A lone histidine sits on a strand beside a cluster of isoleucines at the binding site of the target, a PqqD family protein from uncultured Fusobacterium sp.

Target sequence: MRLKDDFILHNTGEEFIIIAIGEATKNFNGIIKLNNMGGEIVELLATDISEEDIIKAIVEKYEVEYETAKEDILNLLDSLRTAGVILD

Starting design, a 90-residue minibinder: MRRRRFVYIIDGGGRPPSDYEAVITESPGLYLMREKNGGYVAVLYDPKEKDPKKRVRSFRAKDKEELKRILRRIIRRYPEVREDLEPFLQ

Modelled complex:
């Protein structure tokens, strides 16, 4: 899975955002705002990556319990899929 | 709060008038956001920029006068967005 080519992750210095570019601007009118962890998860989506490898990377970086991190990450990924920004 | 490891998704739809204003152009991509404290963030997707790391840039303005200066500079590079930005230059 990865971020679609016509969506861009950008760090404004205060927050991460996802914006549409090109053709996606015709069907996506808005901005997705993410906290720092959400932005770091989406940075991993710059290239194809599995959900398992995303979870491993976040658990290694943060001192969090694996099953708690998994639940939060899968919920984020489902929200991004519903918004239409994920390429599976 | 330590349990706030959650991420926030603002699903793409309308823009909240009080917190965000967005002007979307296809080329260049230009987004305007209003911050709670009265400041602004302009985000530019610059298709003329050859360095991919610099192709998306953000500019922070503390007030509307700084925002106007940023927008005039963007118009200099992309005259075609002038009409879309005119309401923000008043």
């Amino acid at each position: 899975m990865r971020l679609k080519d016509d969506f861009i992750l950008h760090n404004t210095g205060e927050e991460f955002i996802i914006i549409a570019i090109g053709e996606a601007t015709k069907n996506f009118n808005g901005i997705i705002k993410l906290n720092n962890m959400g932005g770091e998860i989406v940075e991993l989506l710059a290239t194809d990556i599995s959900e398992e490898d995303i979870i491993k990377a976040i658990v290694e970086k943060y001192e969090v319990e694996y099953e708690t991190a998994k639940e939060d990450i899968l919920n984020l990924l489902d929200s991004l899929r519903t918004a239409g920004v994920i390429l599976d | 709060m330590r349990r706030r490891r959650f991420v926030y998704i603002i699903d793409g739809g309308g823009r909240p008038p009080s917190d965000y204003e967005a002007v979307i152009t296809e080329s260049p991509g230009l987004y305007l956001m209003r911050e709670k404290n009265g400041g602004y963030v302009a985000v530019l997707y610059d298709p003329k920029e050859k360095d991919p790391k610099k192709r998306v840039r953000s500019f922070r303005a503390k007030d509307k006068e700084e925002l106007k200066r940023i927008l005039r500079r963007i118009i200099r590079r992309y005259p075609e967005v002038r009409e879309d930005l005119e309401p923000f230059l008043q």

All structures and effects described here come from computation, not from experiment. Mutations are always in the binder, and the target's residues are labelled as such.

## Trial 1: positions 10, 31, 43, 57

With tryptophan in place of Ile10, isoleucine in place of Tyr31, histidine in place of Val43 and serine in place of Arg57, the predicted bond with the target is weaker than in the running best, here the starting design. All four are strand positions. Originally, Tyr31 lies against target Ile19 and Ile31, and Val43 against target Ile17. Histidine may suit that greasy surface poorly, but the variant cannot be placed reliably.

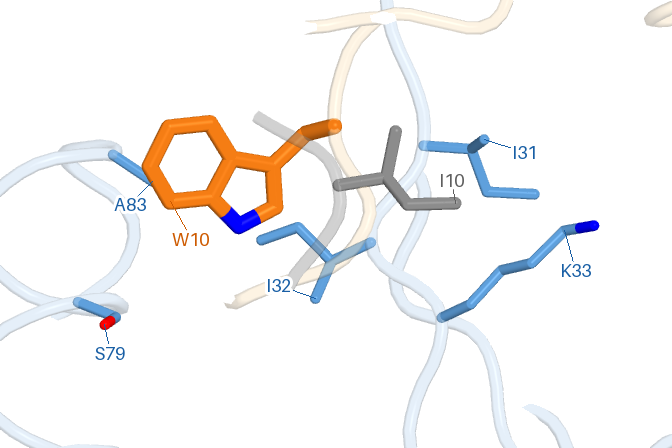
Tryptophan in place of Ile10 near target Ile31, Ile32 and Lys33, with the old side chain gray, the new one orange and the target's residues blue. In every panel, a dashed line is a polar contact in that particular model; the text follows the consensus of the predictions, so the two can differ.

## Trial 2: positions 10, 15, 20, 43

Putting leucine in place of Ile10, aspartate in place of Arg15, phenylalanine in place of Tyr20 and glutamate in place of Val43 is predicted to hurt binding. The first three original residues only graze the target. A charge beside target Ile17, where Val43 rests, is a plausible cost, though no dependable pose emerges.

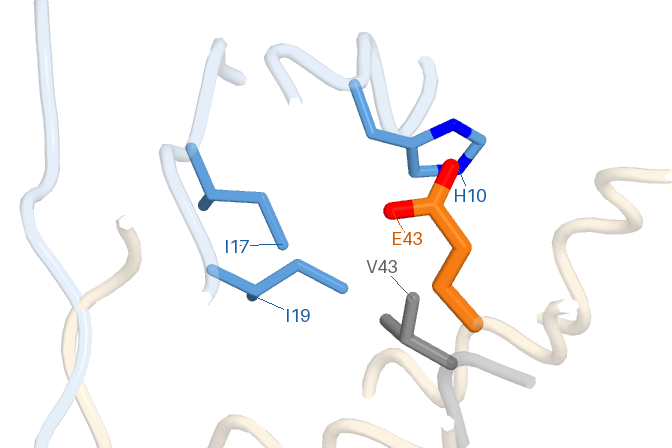
Glutamate in place of Val43, laid onto the earlier pose near target His10, Ile17 and Ile19.

## Trial 3: positions 17, 26, 58, 60

With leucine in place of Pro17, glutamine in place of Glu26, threonine in place of Ser58 and valine in place of Arg60, the binder's predicted hold is weaker. On the fourth strand, Ser58 originally hydrogen-bonds to target His10, and Arg60 to target Thr12. Valine's side chain cannot form such bonds, although the variant's actual contacts are uncertain.

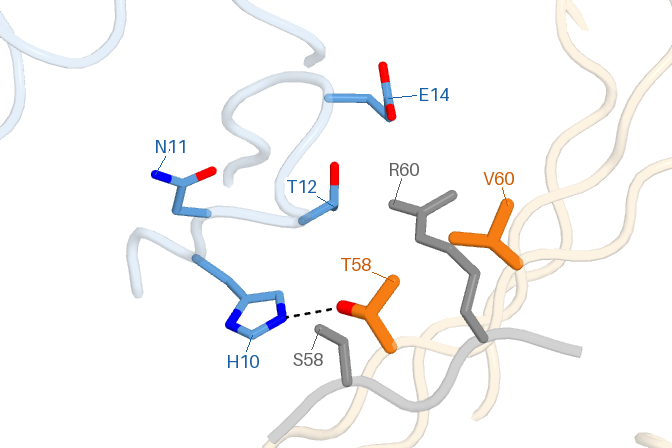
Threonine in place of Ser58 and valine in place of Arg60, near target His10, Thr12 and Glu14.

## Trial 4: positions 6, 26, 31, 45

With leucine in place of Phe6, methionine in place of Glu26, phenylalanine in place of Tyr31 and histidine in place of Tyr45, the computed bond is weaker than in the running best. Beforehand, Phe6 meets target Asp72, and Tyr45 covers target Ile8 and Ile21. Smaller replacements may cover less, but the pose is too uncertain to tell.

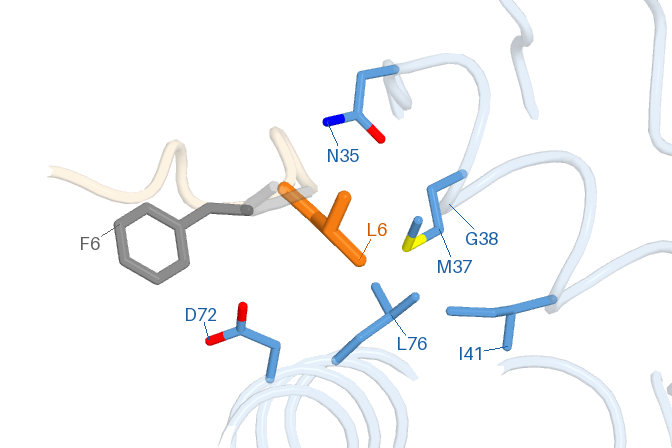
Leucine in place of Phe6, near target Met37, Ile41 and Asp72.

## Trial 5: positions 11, 26, 57

Putting glutamate in place of both Asp11 and Arg57, and glutamine in place of Glu26, is predicted to be roughly neutral for binding. These positions touch the target lightly at most, before and after, which may explain the tolerance. The starting design remains the running best.

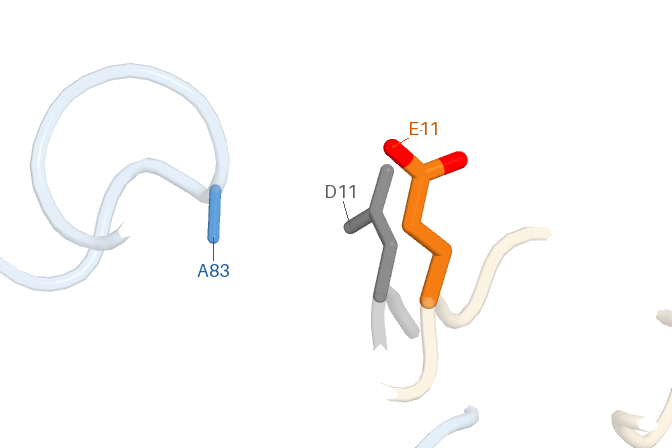
Glutamate in place of Asp11, with target Ala83.

## Trial 6: positions 3, 8, 9, 36

With tyrosine in place of Arg3, valine in place of Tyr8, glutamate in place of Ile9 and serine in place of Lys36, the binder's predicted hold is stronger. Where loop residue Arg3 has no lasting contact, tyrosine nestles among target Met37, Ile58, Tyr62 and Val64 and hydrogen-bonds to target Asp72. A ring with a polar tip seems well matched to this pocket.

On the first strand, Val8 meets target Leu34 and Leu76, and Glu9 pairs backbones with target Lys33. Ser36 bonds to target Glu15. The credit cannot be divided, and all four mutations carry forward.

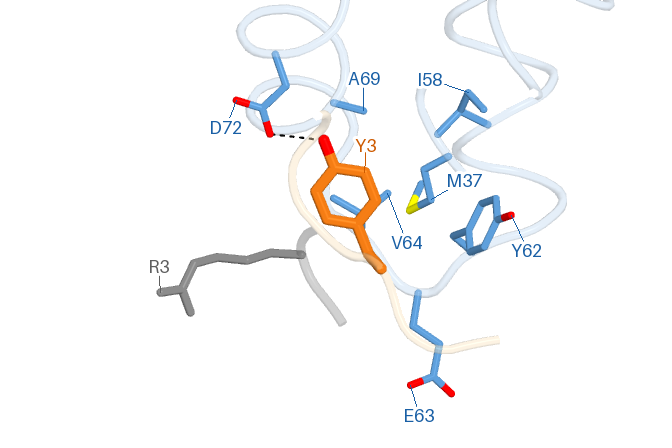
Tyrosine in place of Arg3 near target Met37, Tyr62 and Asp72, with the old binder laid onto the new pose.

## Trial 7: positions 2, 6, 27, 29

With lysine in place of Arg2, proline in place of Phe6, glutamate in place of Ser27 and asparagine in place of Gly29, the modelled bond is stronger than in the running best. Pro6 touches less than phenylalanine but keeps target Met37, Ile41, Asp72 and Leu76, and may stiffen its loop. On the second strand, Asn29 adds a hydrogen bond to the backbone of target Gly22. All four mutations are kept.

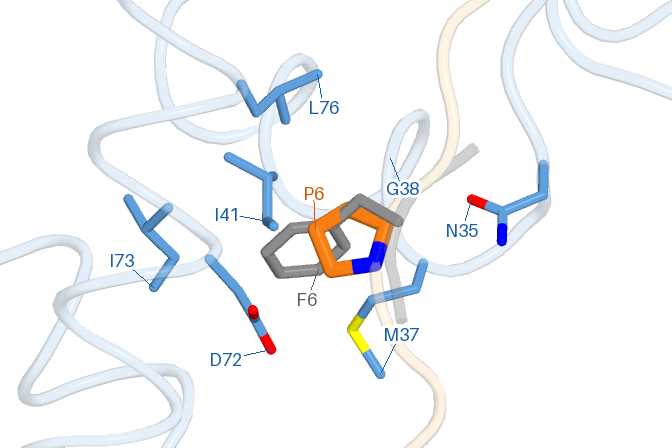
Proline in place of Phe6, near target Met37, Ile41, Asp72 and Leu76.

## Trial 8: positions 34, 35, 41, 43

Putting leucine in place of Arg34, aspartate in place of Glu35, alanine in place of Val41 and phenylalanine in place of Val43 is predicted to hurt binding. On the middle strands, the shorter Asp35 and Ala41 lose target Glu14 and Thr12 respectively. Phe43 adds target Ile31, but its bulk may disturb Met33, which leaves target Ile17.

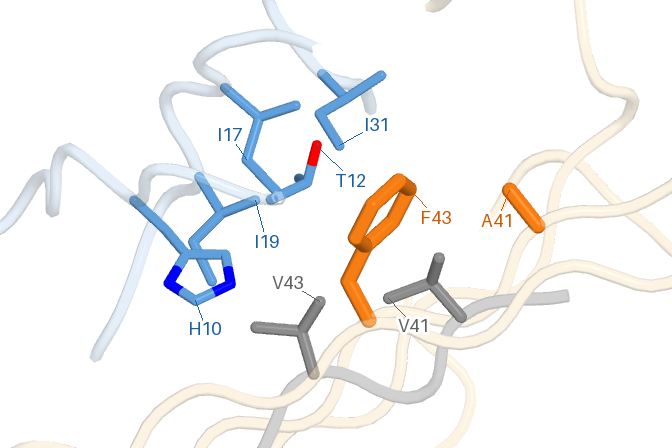
Phenylalanine in place of Val43 and alanine in place of Val41, near target Thr12, Ile17 and Ile31.

## Trial 9: positions 12, 31, 34, 37

With lysine in place of Gly12, leucine in place of both Tyr31 and Arg34, and alanine in place of Asn37, the predicted hold is essentially unchanged. Loop residue Lys12 gains backbone bonds with target Asn29 and Gly30. Leu31 still covers target Ile19 and Ile31 but loses tyrosine's bond to the backbone of target Ala20. Gains and losses may cancel, and nothing carries forward.

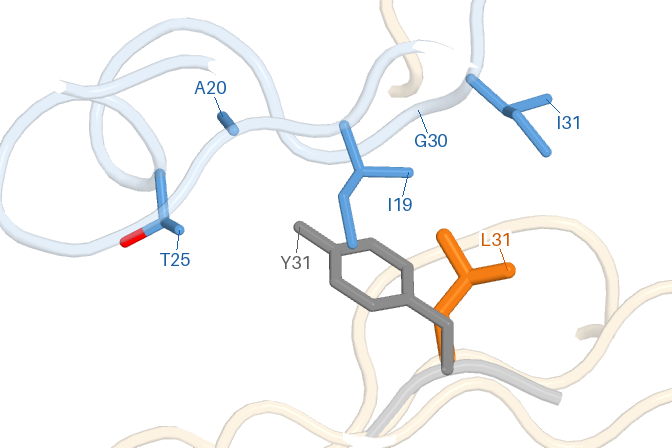
Leucine in place of Tyr31, near target Ile19, Ala20 and Ile31.

## Trial 10: positions 3, 35, 45

With valine in place of Tyr3, histidine in place of Glu35 and methionine in place of Tyr45, the computed bond is weaker than in the running best. Val3 keeps none of tyrosine's pocket contacts, the binder shifts, and Met1 loses its contacts with target Lys61 and Tyr62. His35 and Met45 both gain contacts, so the vacated pocket is the likeliest cause.

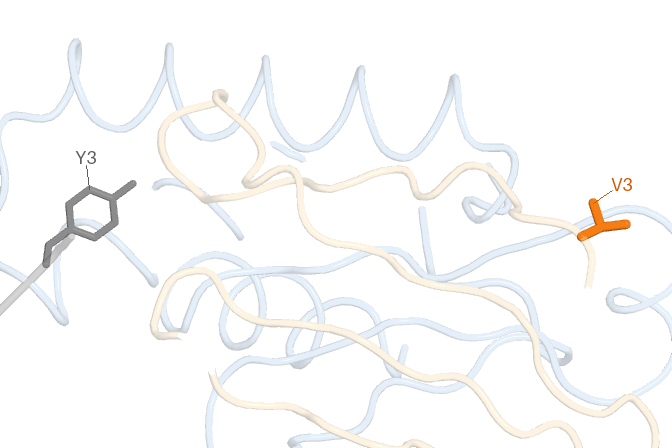
Valine in place of Tyr3, with the old binder laid onto the new pose and no target residue near enough to draw.

## Trial 11: positions 7, 21, 56

Putting glutamate in place of Val7, proline in place of Glu21 and serine in place of Val56 is predicted to help binding. Glu7 preserves valine's backbone bonds to target Asn35, while Pro21 brings an unengaged loop position against target Ile31. On the fourth strand, Ser56 gives up target Ile8 but hydrogen-bonds to target His10, a natural partner for a hydroxyl. All three join the running best.

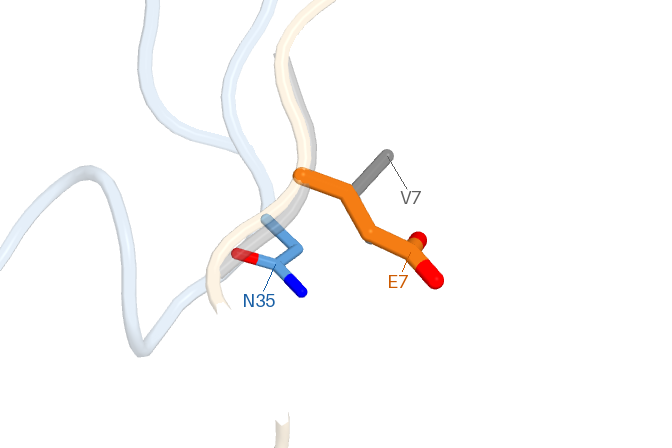
Glutamate in place of Val7, beside target Asn35.

## Trial 12: positions 8, 31, 35, 45

With tyrosine in place of Val8, tryptophan in place of Tyr31, histidine in place of Glu35 and isoleucine in place of Tyr45, the predicted hold is far weaker. These strand positions keep their packing, and Tyr8 even adds a hydrogen bond to target Ser79. Elsewhere Val43 leaves target Ile17 and Arg60 loses its bond to target Thr12, but the contacts do not explain so large a drop.

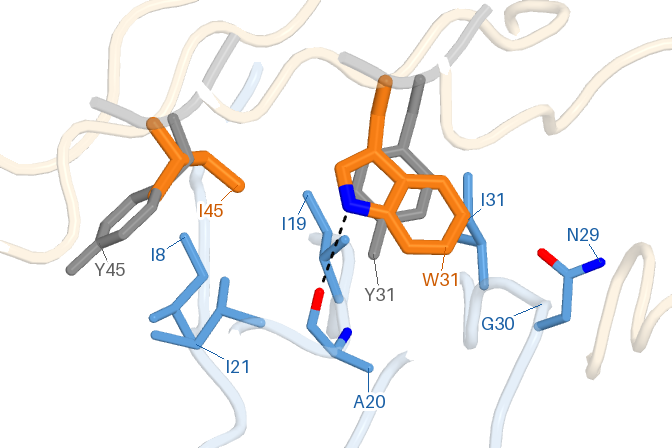
Tryptophan in place of Tyr31 and isoleucine in place of Tyr45, near target Ile8, Ile19, Ile21 and Ile31.

## Trial 13: positions 6, 10, 31, 60

With phenylalanine in place of Pro6, lysine in place of Ile10, histidine in place of Tyr31 and leucine in place of Arg60, the modelled bond is far weaker than in the running best. Phe6 retains proline's contacts. Lys10 loses isoleucine's light touch on a mostly nonpolar patch, and neighbouring Asp11 no longer pairs with target Ile31, suggesting a loosened first strand. His31 also loses target Ile31, and Leu60 drops the bond to target Thr12.

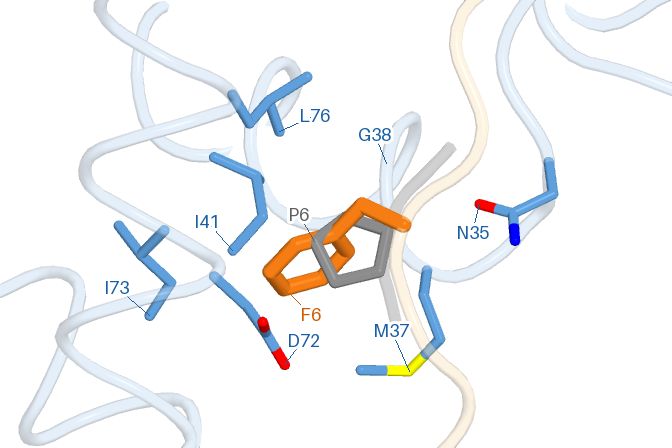
Phenylalanine in place of Pro6, near target Met37, Ile41, Ile73 and Leu76.

## Trial 14: position 33

Valine in place of Met33 is predicted to help binding. This second-strand residue trades target Ile17 for target Gly30 while staying on target Ile31. Nearby, Tyr31 moves from target Ile31 to target Ile21, and its hydrogen bond switches from target Ala20 to target Gly22. The shorter, strand-favoring valine may let the surfaces settle together. The gain belongs to this mutation alone, and it is kept.

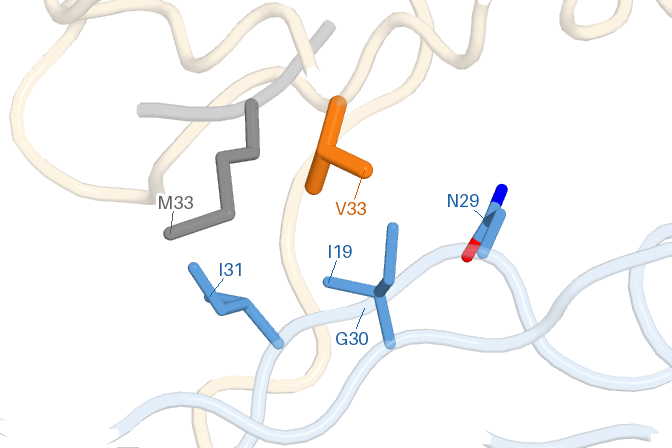
Valine in place of Met33 near target Gly30 and Ile31, with the old binder laid onto the new pose.

## Trial 15: positions 2, 24, 35, 60

With glutamate in place of Lys2, serine in place of Ile24 and leucine in place of both Glu35 and Arg60, the predicted hold is far weaker. In the running best, Glu35 forms a salt bridge with target Lys33, and Arg60 with target Glu15. Leucine supports neither, which probably matters more than the two scarcely engaged loop positions.

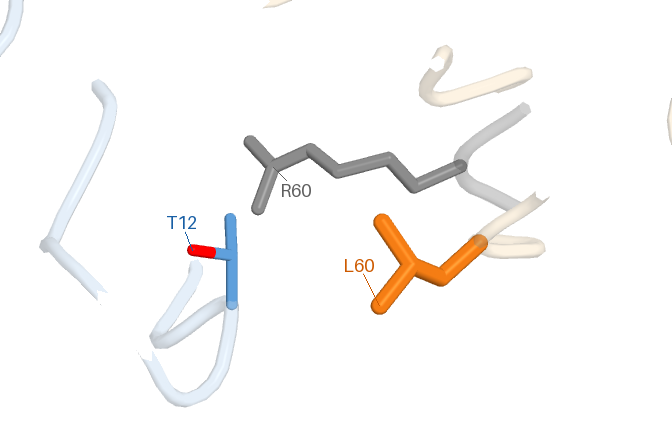
Leucine in place of Arg60 near target Thr12, with the old binder laid onto the new pose.

## Trial 16: positions 11, 15, 57, 60

With serine in place of Asp11, glutamine in place of Arg15, phenylalanine in place of Arg57 and lysine in place of Arg60, the computed bond is far weaker than in the running best. Lys60 bonds to target Thr12 instead of bridging to target Glu15, so positive charge alone may not suffice. Ser11 keeps its backbone bond with target Ile31 but loses the packing, while positions 15 and 57 stay peripheral.

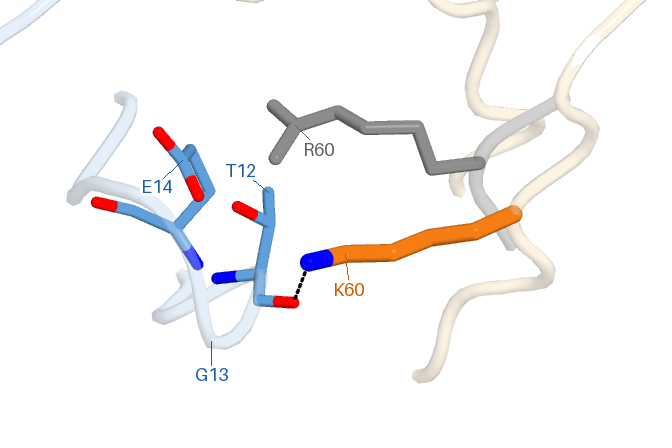
Lysine in place of Arg60 near target Thr12 and Glu14, with the old binder laid onto the new pose.

## What the target favors

The overall best design comes from trial 14 and also carries the mutations of trials 6, 7 and 11. It is predicted to bind far better than the start, with a confidently modelled interface.

Final sequence: MKYRRPEVEIDGGGRPPSDYPAVITEEPNLYLVRESNGGYVAVLYDPKEKDPKKRSRSFRAKDKEELKRILRRIIRRYPEVREDLEPFLQ

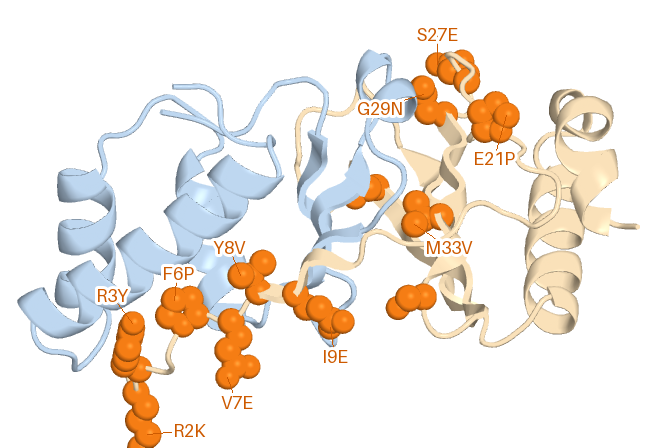
The final complex, with the target pale blue, the binder pale orange and side chains that differ from the start as orange spheres.

The predictions favor a binder whose positions 7, 9 and 11 pair backbones with target Asn35, Lys33 and Ile31. Alongside, they favor tyrosine at 3 in the pocket by target Met37, and compact nonpolar residues at 6, 8 and 10. The target's isoleucine cluster is best covered by tyrosines at 31 and 45 and valines at 33, 41 and 43. Polar partners complete the interface: serines at 56 and 58 for target His10, glutamate at 35 for target Lys33, and arginine at 60 for target Glu15.

The predictions argue against shrinking Tyr3, putting polar or bulky residues at 43, and replacing Glu35, Tyr45 or Arg60. Only the preference for valine at 33 is tested alone, and the rest are inferred from mutations made together.